The starting design was a 93-residue minibinder that laid two helices against large ribosomal subunit protein uL11 from Spiroplasma. All structures and binding outcomes described here were computed rather than measured.

Target sequence: MAQVKDPNINRIATIQLPAGLAKPGASLASFGIDMPKFCREFNDKTKDQKDETNPVPIPVKIIAFKNKDFKFEIKTPPTTFLIKKLLKLEKGSSNAKLTKVGKITKEQITEIAKIKMPDLNAYDLEAAIKIVAGTAKNMGINVEE

Starting binder: SLSEAEKREINRRIDAIIGGVEAAYEVAAAPVLRRQSELDRRIVELEAKGEDDPEIRRELRRLKARQARLEELQERIKAPYMGIIIRLELLAQ

Folding the sequences together gives this model.
């Protein structure tokens, strides 16, 4: 098999950046890209998920080219974060805090699975629901009907 | 019952423990993150060869499916650490 010719790539990596809130910084500087341009494009594409109180971590694959150009691919928020966010929103009941951490409904699991579907292109919704439920169980959270 | 100063000190110590749990996750996930980086490079190299070749398209589909499975594995590794963090956060005020 012939060797694949190396494209003009400086670095490829996936990092997490806050939706709508990315800033130039050390994590981006290592890619050698036009950081202000990247941040503007990333923030514009993720503005619908922006949350200044509880920033949403967005996995982004960055392909950095040697001429400071880049491509990037935005992924959905981590399943563990989405589950944690739901549990934190239910934290308002002061007398049931520890009990609530142990519980999540099938309806909530299904909504998270719908959010994750773009990254699960090999799965149908039923399979995505099983994956999300498994993640909740591994977090020590019971799925209720 | 605890004084406000005692609650602040306990919360500060809980935050430090959370930091340690996060660090332990990073150590546990490092091999998966390395495989993800290697796979990303292979995918881009194949994309650069040209997509007219049906064998390249088939291999790209296979590698992208493997990439999705590695992302799922990373989340499975993270889940118990996140469960601990959530419970520690509830103990803190």

On the binder's first helix, Val44 rested against target Ile9, Ile12 and Ile63, and Asp40 against target Lys61. On the second, Glu75 hydrogen-bonded to target Thr79 and Thr80 and formed a salt bridge with Lys116. Further along that helix, Ala79, Met82, Ile86 and Leu90 supplied nonpolar contacts, while Arg87 hydrogen-bonded to the backbone of target Met139 and Gly140. Each mutant was made from, and compared with, the running best, initially this design.

In terms of predicted binding, p.Glu75Tyr was a step backward from the running best. The binder adopted a different pose, with the tyrosine against target Pro57, Pro78, Thr80 and Phe81. The glutamate's hydrogen bonds and salt bridge were gone, which suggests that they had helped to position the helix in this design.

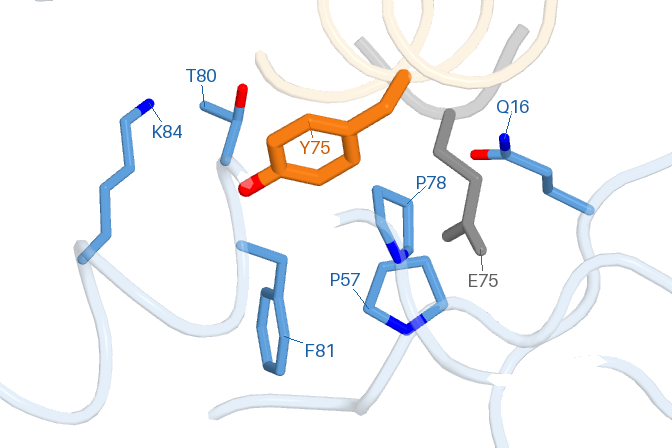
The p.Glu75Tyr swap (old side chain gray, new orange) near target Pro57, Pro78, Thr80 and Phe81 (blue), with the old binder laid onto the new pose. Dashes in these pictures mark polar contacts in a single prediction; only those that persist from model to model count as bonds in the text.

As a result of p.Ala79Tyr, modelled affinity fell sharply. The alanine had sat against target Thr135 and Asn138, and the mutant could not be placed reliably on the target. A spot that suited a methyl group probably had no room for an aromatic ring.

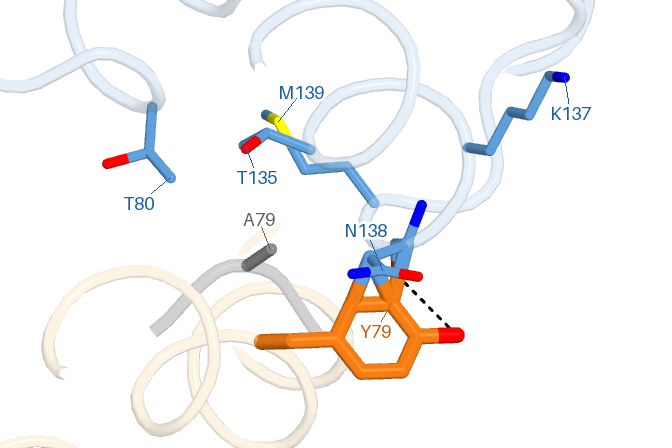
The p.Ala79Tyr swap beside target Thr135, Asn138 and Met139.

Introducing p.Leu90Tyr into the binder kept its predicted affinity about level. The leucine had touched target Leu98 and Val101; the tyrosine stayed on Val101 and exchanged Leu98 for Lys91. One packing arrangement apparently served as well as the other, and the swap was not kept.

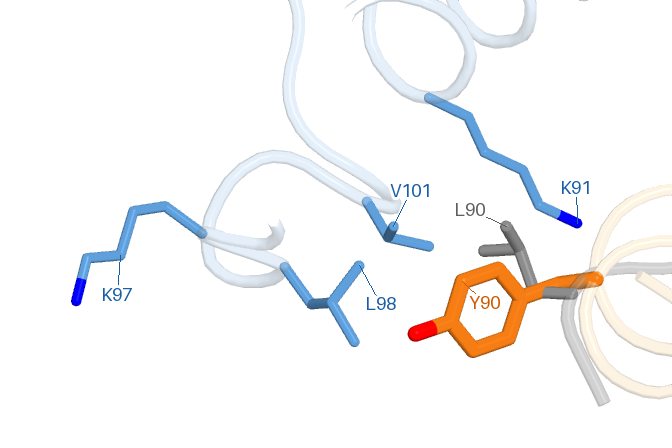
The p.Leu90Tyr swap with target Lys91, Leu98 and Val101.

The modelling suggested that p.Glu75Ser hindered recognition of the target. Serine only grazed target Thr79, Thr80 and Thr135, and was presumably too short to replace the glutamate's interactions. A new contact between binder Ala79 and target Met139 did not make up the difference.

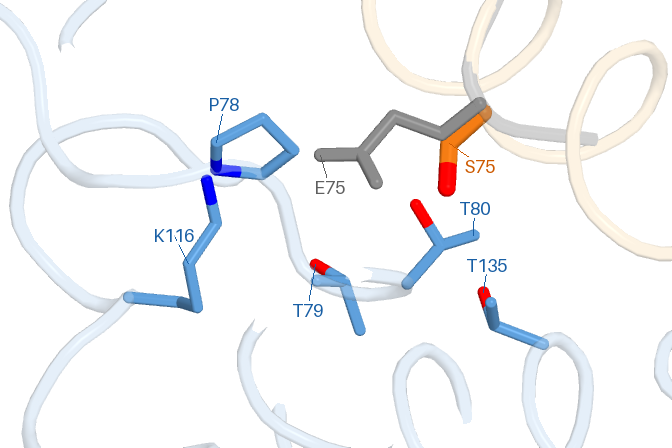
The p.Glu75Ser swap near target Thr79, Thr80, Lys116 and Thr135.

The mutant carrying p.Leu46Ile/p.Glu75Pro/p.Arg87Glu was predicted to underperform the running best by a wide margin, and had no dependable pose. Binder Leu46 had made no lasting contact, but Glu75 and Arg87 had both hydrogen-bonded to the target's backbone. Proline tends to break helices, and glutamate cannot donate hydrogen bonds as arginine does, so either could have contributed.

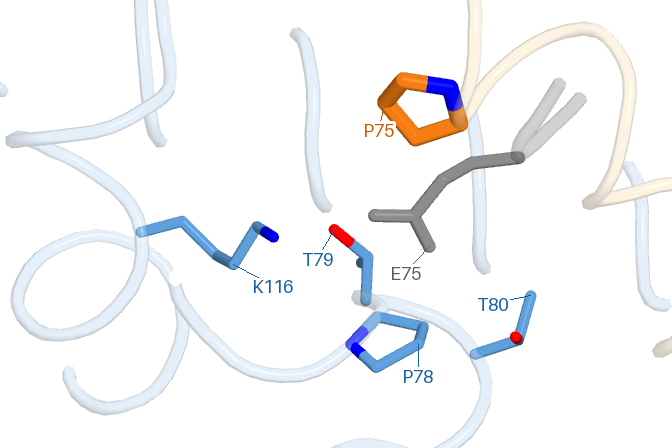
The p.Glu75Pro swap with target Pro78, Thr79, Thr80 and Lys116.

For computed binding, p.Lys78Glu was an improvement over the running best. The lysine had scarcely reached target Thr80, whereas the glutamate lay against it and formed a hydrogen bond, plausibly because a carboxylate is a good acceptor for threonine. Binder Ser37 and Arg41 also gained contacts with target Ile12 and Ile9 respectively, although binder Glu72 and Glu75 lost some packing. This mutant became the running best.

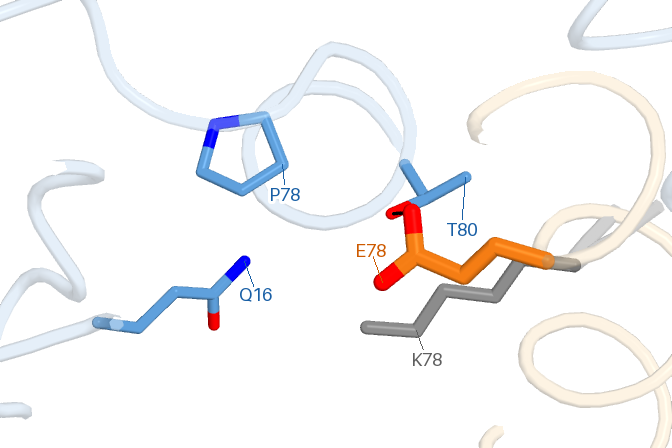
The p.Lys78Glu swap near target Gln16, Pro78 and Thr80.

With p.Asp40Asn/p.Ala79Ser/p.Pro80Tyr, expected affinity dropped steeply, and no reliable complex emerged. Binder Asp40 had formed a salt bridge with target Lys61, while Ala79 and, more faintly, Pro80 of the binder had touched target Asn138. Lost charge or crowding near Asn138 could explain the drop, but the swaps were not separated.

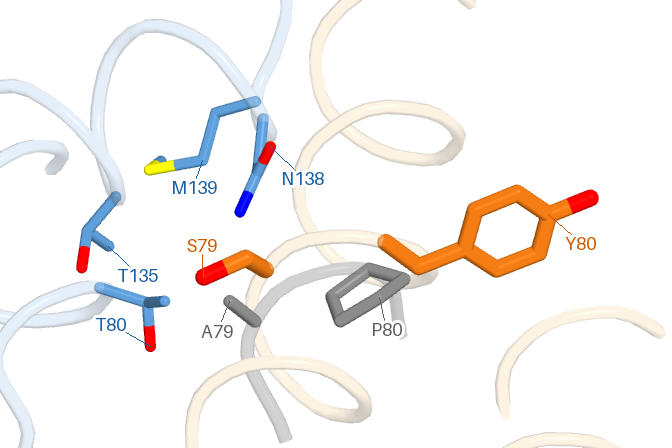
The p.Ala79Ser/p.Pro80Tyr swaps beside target Thr135, Asn138 and Met139.

Putting p.Leu90Ala into the binder left its modelled affinity much the same. In the running best the leucine lay against target Lys91 and Val101, which alanine merely brushed. That packing seemed dispensable in this background, though the swap was not carried forward.

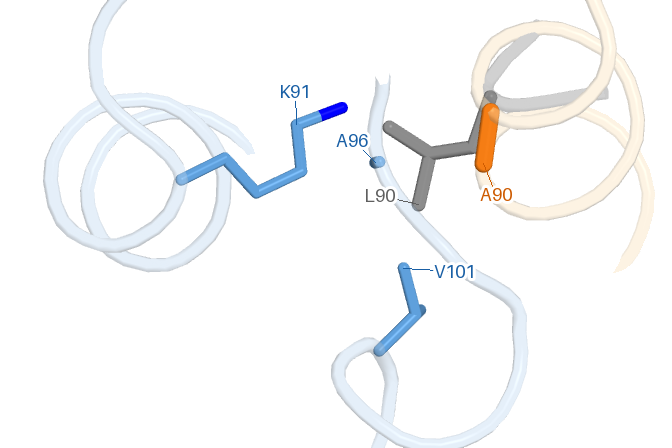
The p.Leu90Ala swap with target Lys91, Ala96 and Val101.

The predictions indicated that p.Ser37Asp had little effect on recognition of the target. The serine's hydrogen bond to the backbone of target Ile12 gave way to one with the backbone of Thr14, plus contact with Ala13. Meanwhile, binder Asp40 lost its salt bridge, and both it and Val44 lost some packing. Gains and losses may have cancelled, and Ser37 stayed.

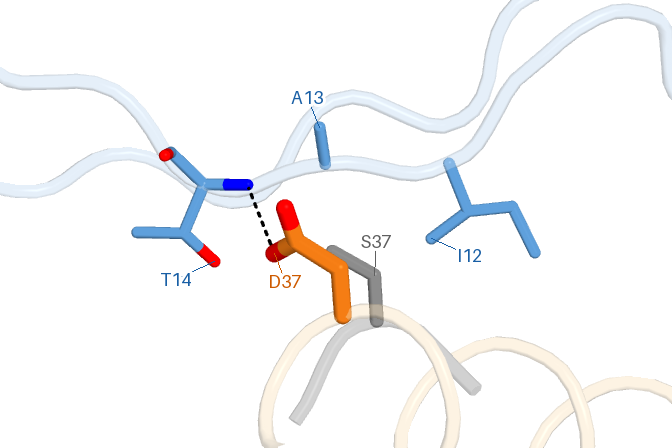
The p.Ser37Asp swap alongside target Ile12, Ala13 and Thr14.

A binder bearing p.Arg41Lys/p.Glu78Tyr/p.Arg87Phe fell far short of the running best in predicted binding. The pose shifted, and binder residue 41 moved from target Ile9 to Ile12. The new tyrosine touched target Thr80 without hydrogen-bonding to it, and the phenylalanine replaced none of the arginine's bonds to target Met139 and Gly140. These polar losses were a likely cause, though no single swap could be blamed.

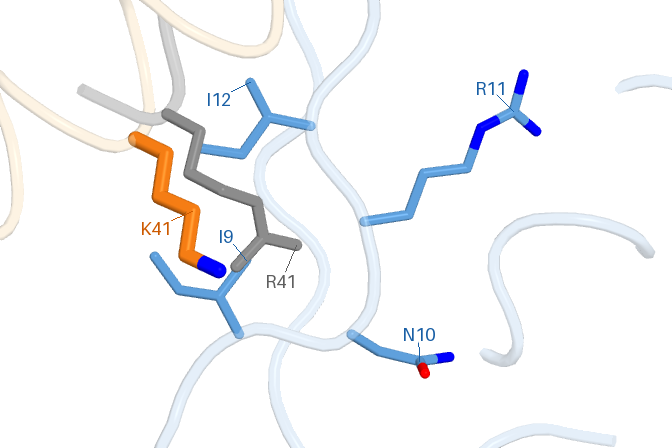
The p.Arg41Lys swap near target Ile9 and Ile12.

In terms of modelled binding, p.Glu78Thr/p.Ile86Asp/p.Glu89Gln was a large step backward, leaving the binder without a convincing placement. Binder Glu78 had bonded to target Thr80, Ile86 had leaned on target Lys84 and Leu87, and Glu89 had paired with target Lys84 and Lys88. Shortening the first, putting a charge at the second and neutralising the third may each have played a part.

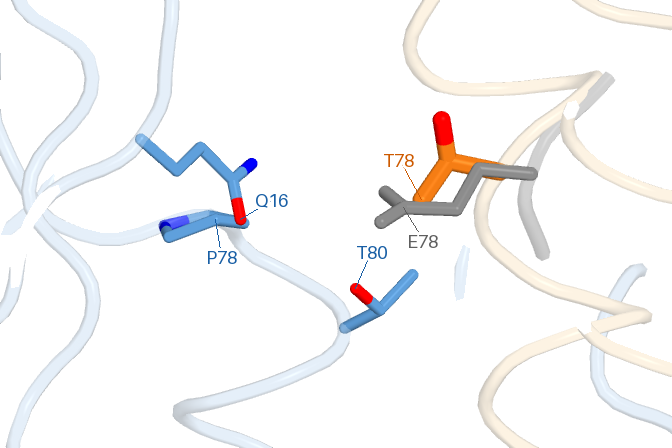
The p.Glu78Thr swap near target Gln16, Pro78 and Thr80, with the mutant laid onto the earlier design's pose.

After p.Met82His, computed affinity held. The methionine had contacted target Thr80 and Met139; the histidine kept Thr80 and hydrogen-bonded to target Lys84. Binder Glu75 gained a hydrogen bond to target Thr135 while binder Glu78 let go of Thr80. It looked like an even trade, and the running best was unchanged.

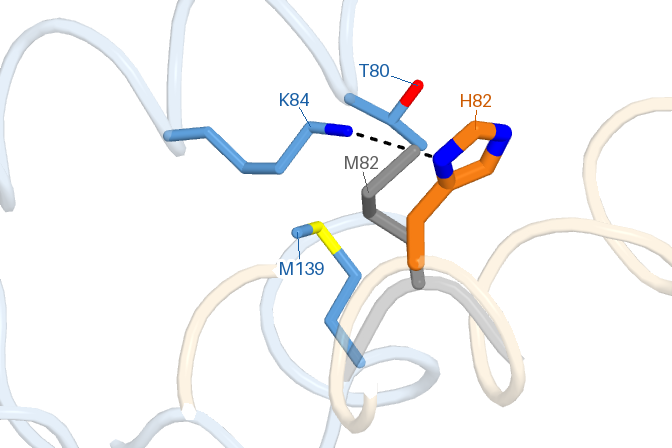
The p.Met82His swap with target Thr80, Lys84 and Met139.

Introducing p.Glu75Tyr into the binder, which now carried Glu78, raised its predicted affinity. Here Glu75 had only a hydrogen bond to target Thr79 to give up, and the tyrosine settled against target Pro78 and Thr79 in a shifted pose. Binder Asp40 exchanged its salt bridge for a hydrogen bond to target Thr14, and binder Glu71 came up against target Lys75 and close to Asp119. The same swap had hurt the starting design; perhaps Glu78 now secured the helix at target Thr80, freeing position 75 for the favourable packing of an aromatic ring on proline. This mutant became the running best.

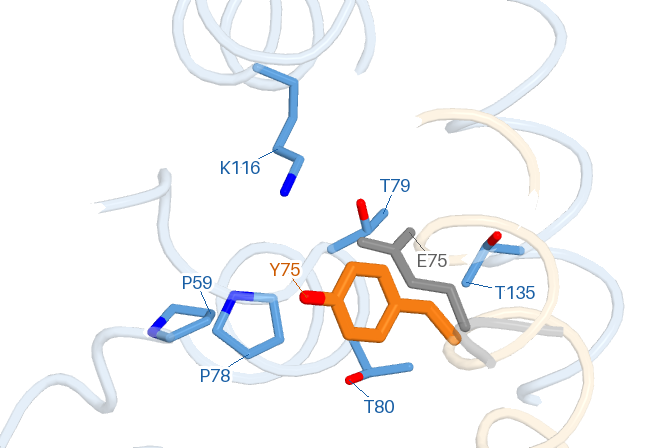
The p.Glu75Tyr swap among target Pro59, Pro78, Thr79 and Thr80.

According to the modelling, p.Glu45Phe/p.Ala68Met/p.Glu72Tyr severely hindered recognition of the target. Binder Glu72 had hydrogen-bonded to target Thr79, paired with Lys116 and touched Leu120 and Ile131; tyrosine retained only Ile131. The methionine reached target Ala122 and Tyr123 as the pose moved, and the phenylalanine, at a previously marginal position, found no steady partner. Losing the glutamate's polar bonds and adding bulk at binder position 68 were both plausible causes.

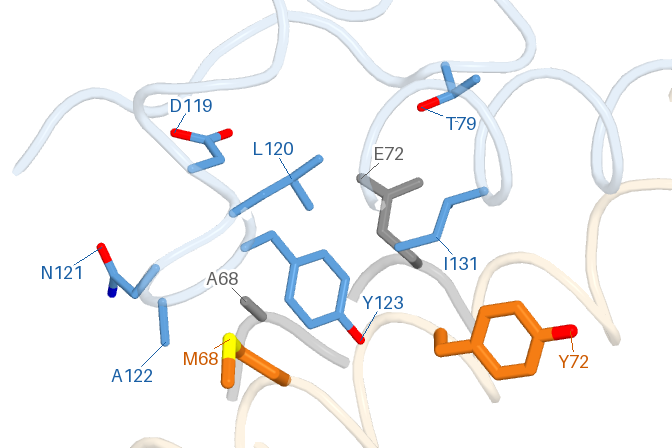
The p.Ala68Met/p.Glu72Tyr swaps near target Thr79, Ala122, Tyr123 and Ile131.

The mutant carrying p.Leu90Ala, this time alongside Tyr75, greatly underperformed the running best in computed binding. The leucine's contact with target Leu98 vanished and the pose shifted, separating binder Glu71 from target Lys75 and binder Ala79 from target Thr135, and breaking the salt bridge from binder Glu72 to target Lys116. The leucine may have steadied this particular pose, since removing it earlier had made little difference.

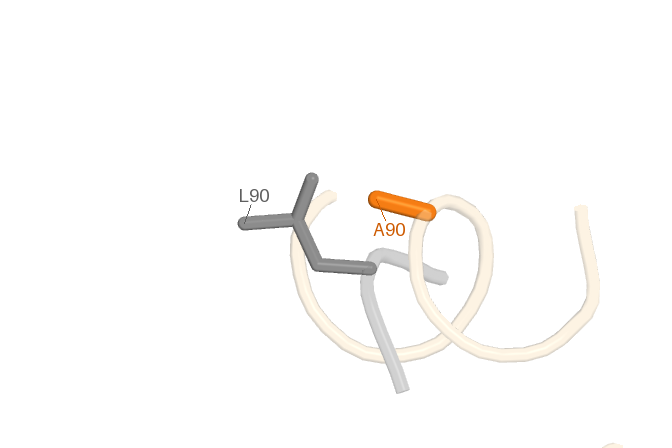
The p.Leu90Ala swap, with the old binder laid onto the new pose and no target residue near enough to draw.

In predicted binding, p.Glu71Met/p.Glu89Gln/p.Leu90Ala was an improvement, and the mutant became the running best. Binder Glu71 had formed a salt bridge with target Lys75 but also sat near the like charge of Asp119. Methionine stayed against Lys75 and added target Pro59, so better packing and relief of repulsion may have helped, although this swap was not tested alone. Binder residue 89 skimmed target Lys84 both before and after, and Ala90 had no steady contact. The contacts did not explain why losing the leucine was now tolerated.

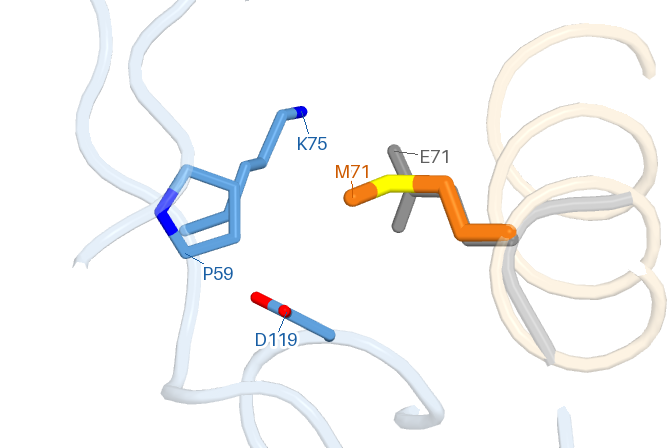
The p.Glu71Met swap with target Pro59, Lys75 and Asp119.

As a result of p.Ala68Leu, expected affinity decreased greatly, and the swap was dropped. The alanine had only just touched target Asp119 and Leu120, and with leucine no trustworthy pose was found. Space there was probably tight, which would also fit the earlier mutant containing Met68.

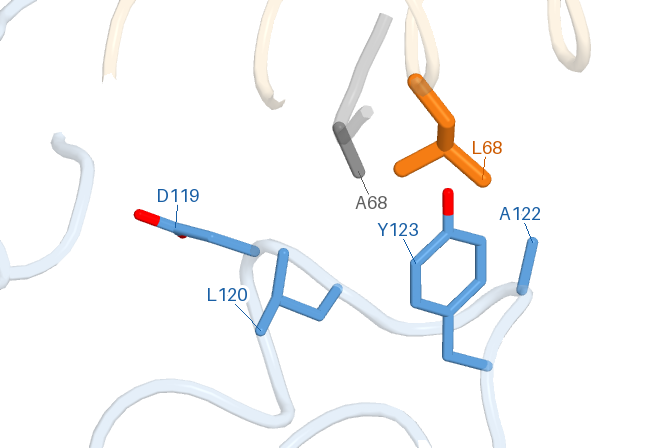
The p.Ala68Leu swap near target Asp119, Leu120, Ala122 and Tyr123.

The best design overall carried p.Glu71Met/p.Glu75Tyr/p.Lys78Glu/p.Glu89Gln/p.Leu90Ala. It was predicted to bind far better than the starting design, with a confidently modelled interface.

Its sequence: SLSEAEKREINRRIDAIIGGVEAAYEVAAAPVLRRQSELDRRIVELEAKGEDDPEIRRELRRLKARQARLMELQYRIEAPYMGIIIRLQALAQ

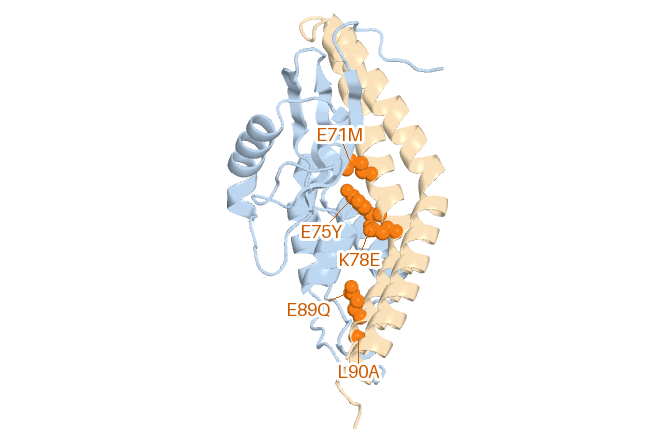
The whole final complex, with the target pale blue, the binder pale orange and the side chains that differ from the start as orange spheres.

Taken together, the predictions favoured an interface carried mainly by the binder's second helix. They favoured glutamate at position 78 for target Thr80 and at 72 for target Thr79 and Lys116, with tyrosine at 75 against target Pro78 once Glu78 was present. The best design also placed a nonpolar methionine at 71 against target Pro59 and Lys75, and used Arg76 and Arg87 as hydrogen-bond donors, the former to target Ile131 and Thr135 and the latter to the backbone of target Met139 and Gly140. Binder Met82 and Ile86 added packing, while on the first helix Val44 covered target Ile12 and Ile63 and Asp40 bonded to target Thr14.

The predictions also favoured keeping small alanines at binder positions 68 and 79. They went against bulk at either site, against serine at 75, and against the combinations that removed the polar bonds of Glu72, Glu78 or Arg87. Binder positions 37 and 82 each tolerated the alternative tried, whereas the preferences at 75 and 90 depended on the rest of the binder, so a swap there is worth retesting whenever the design changes.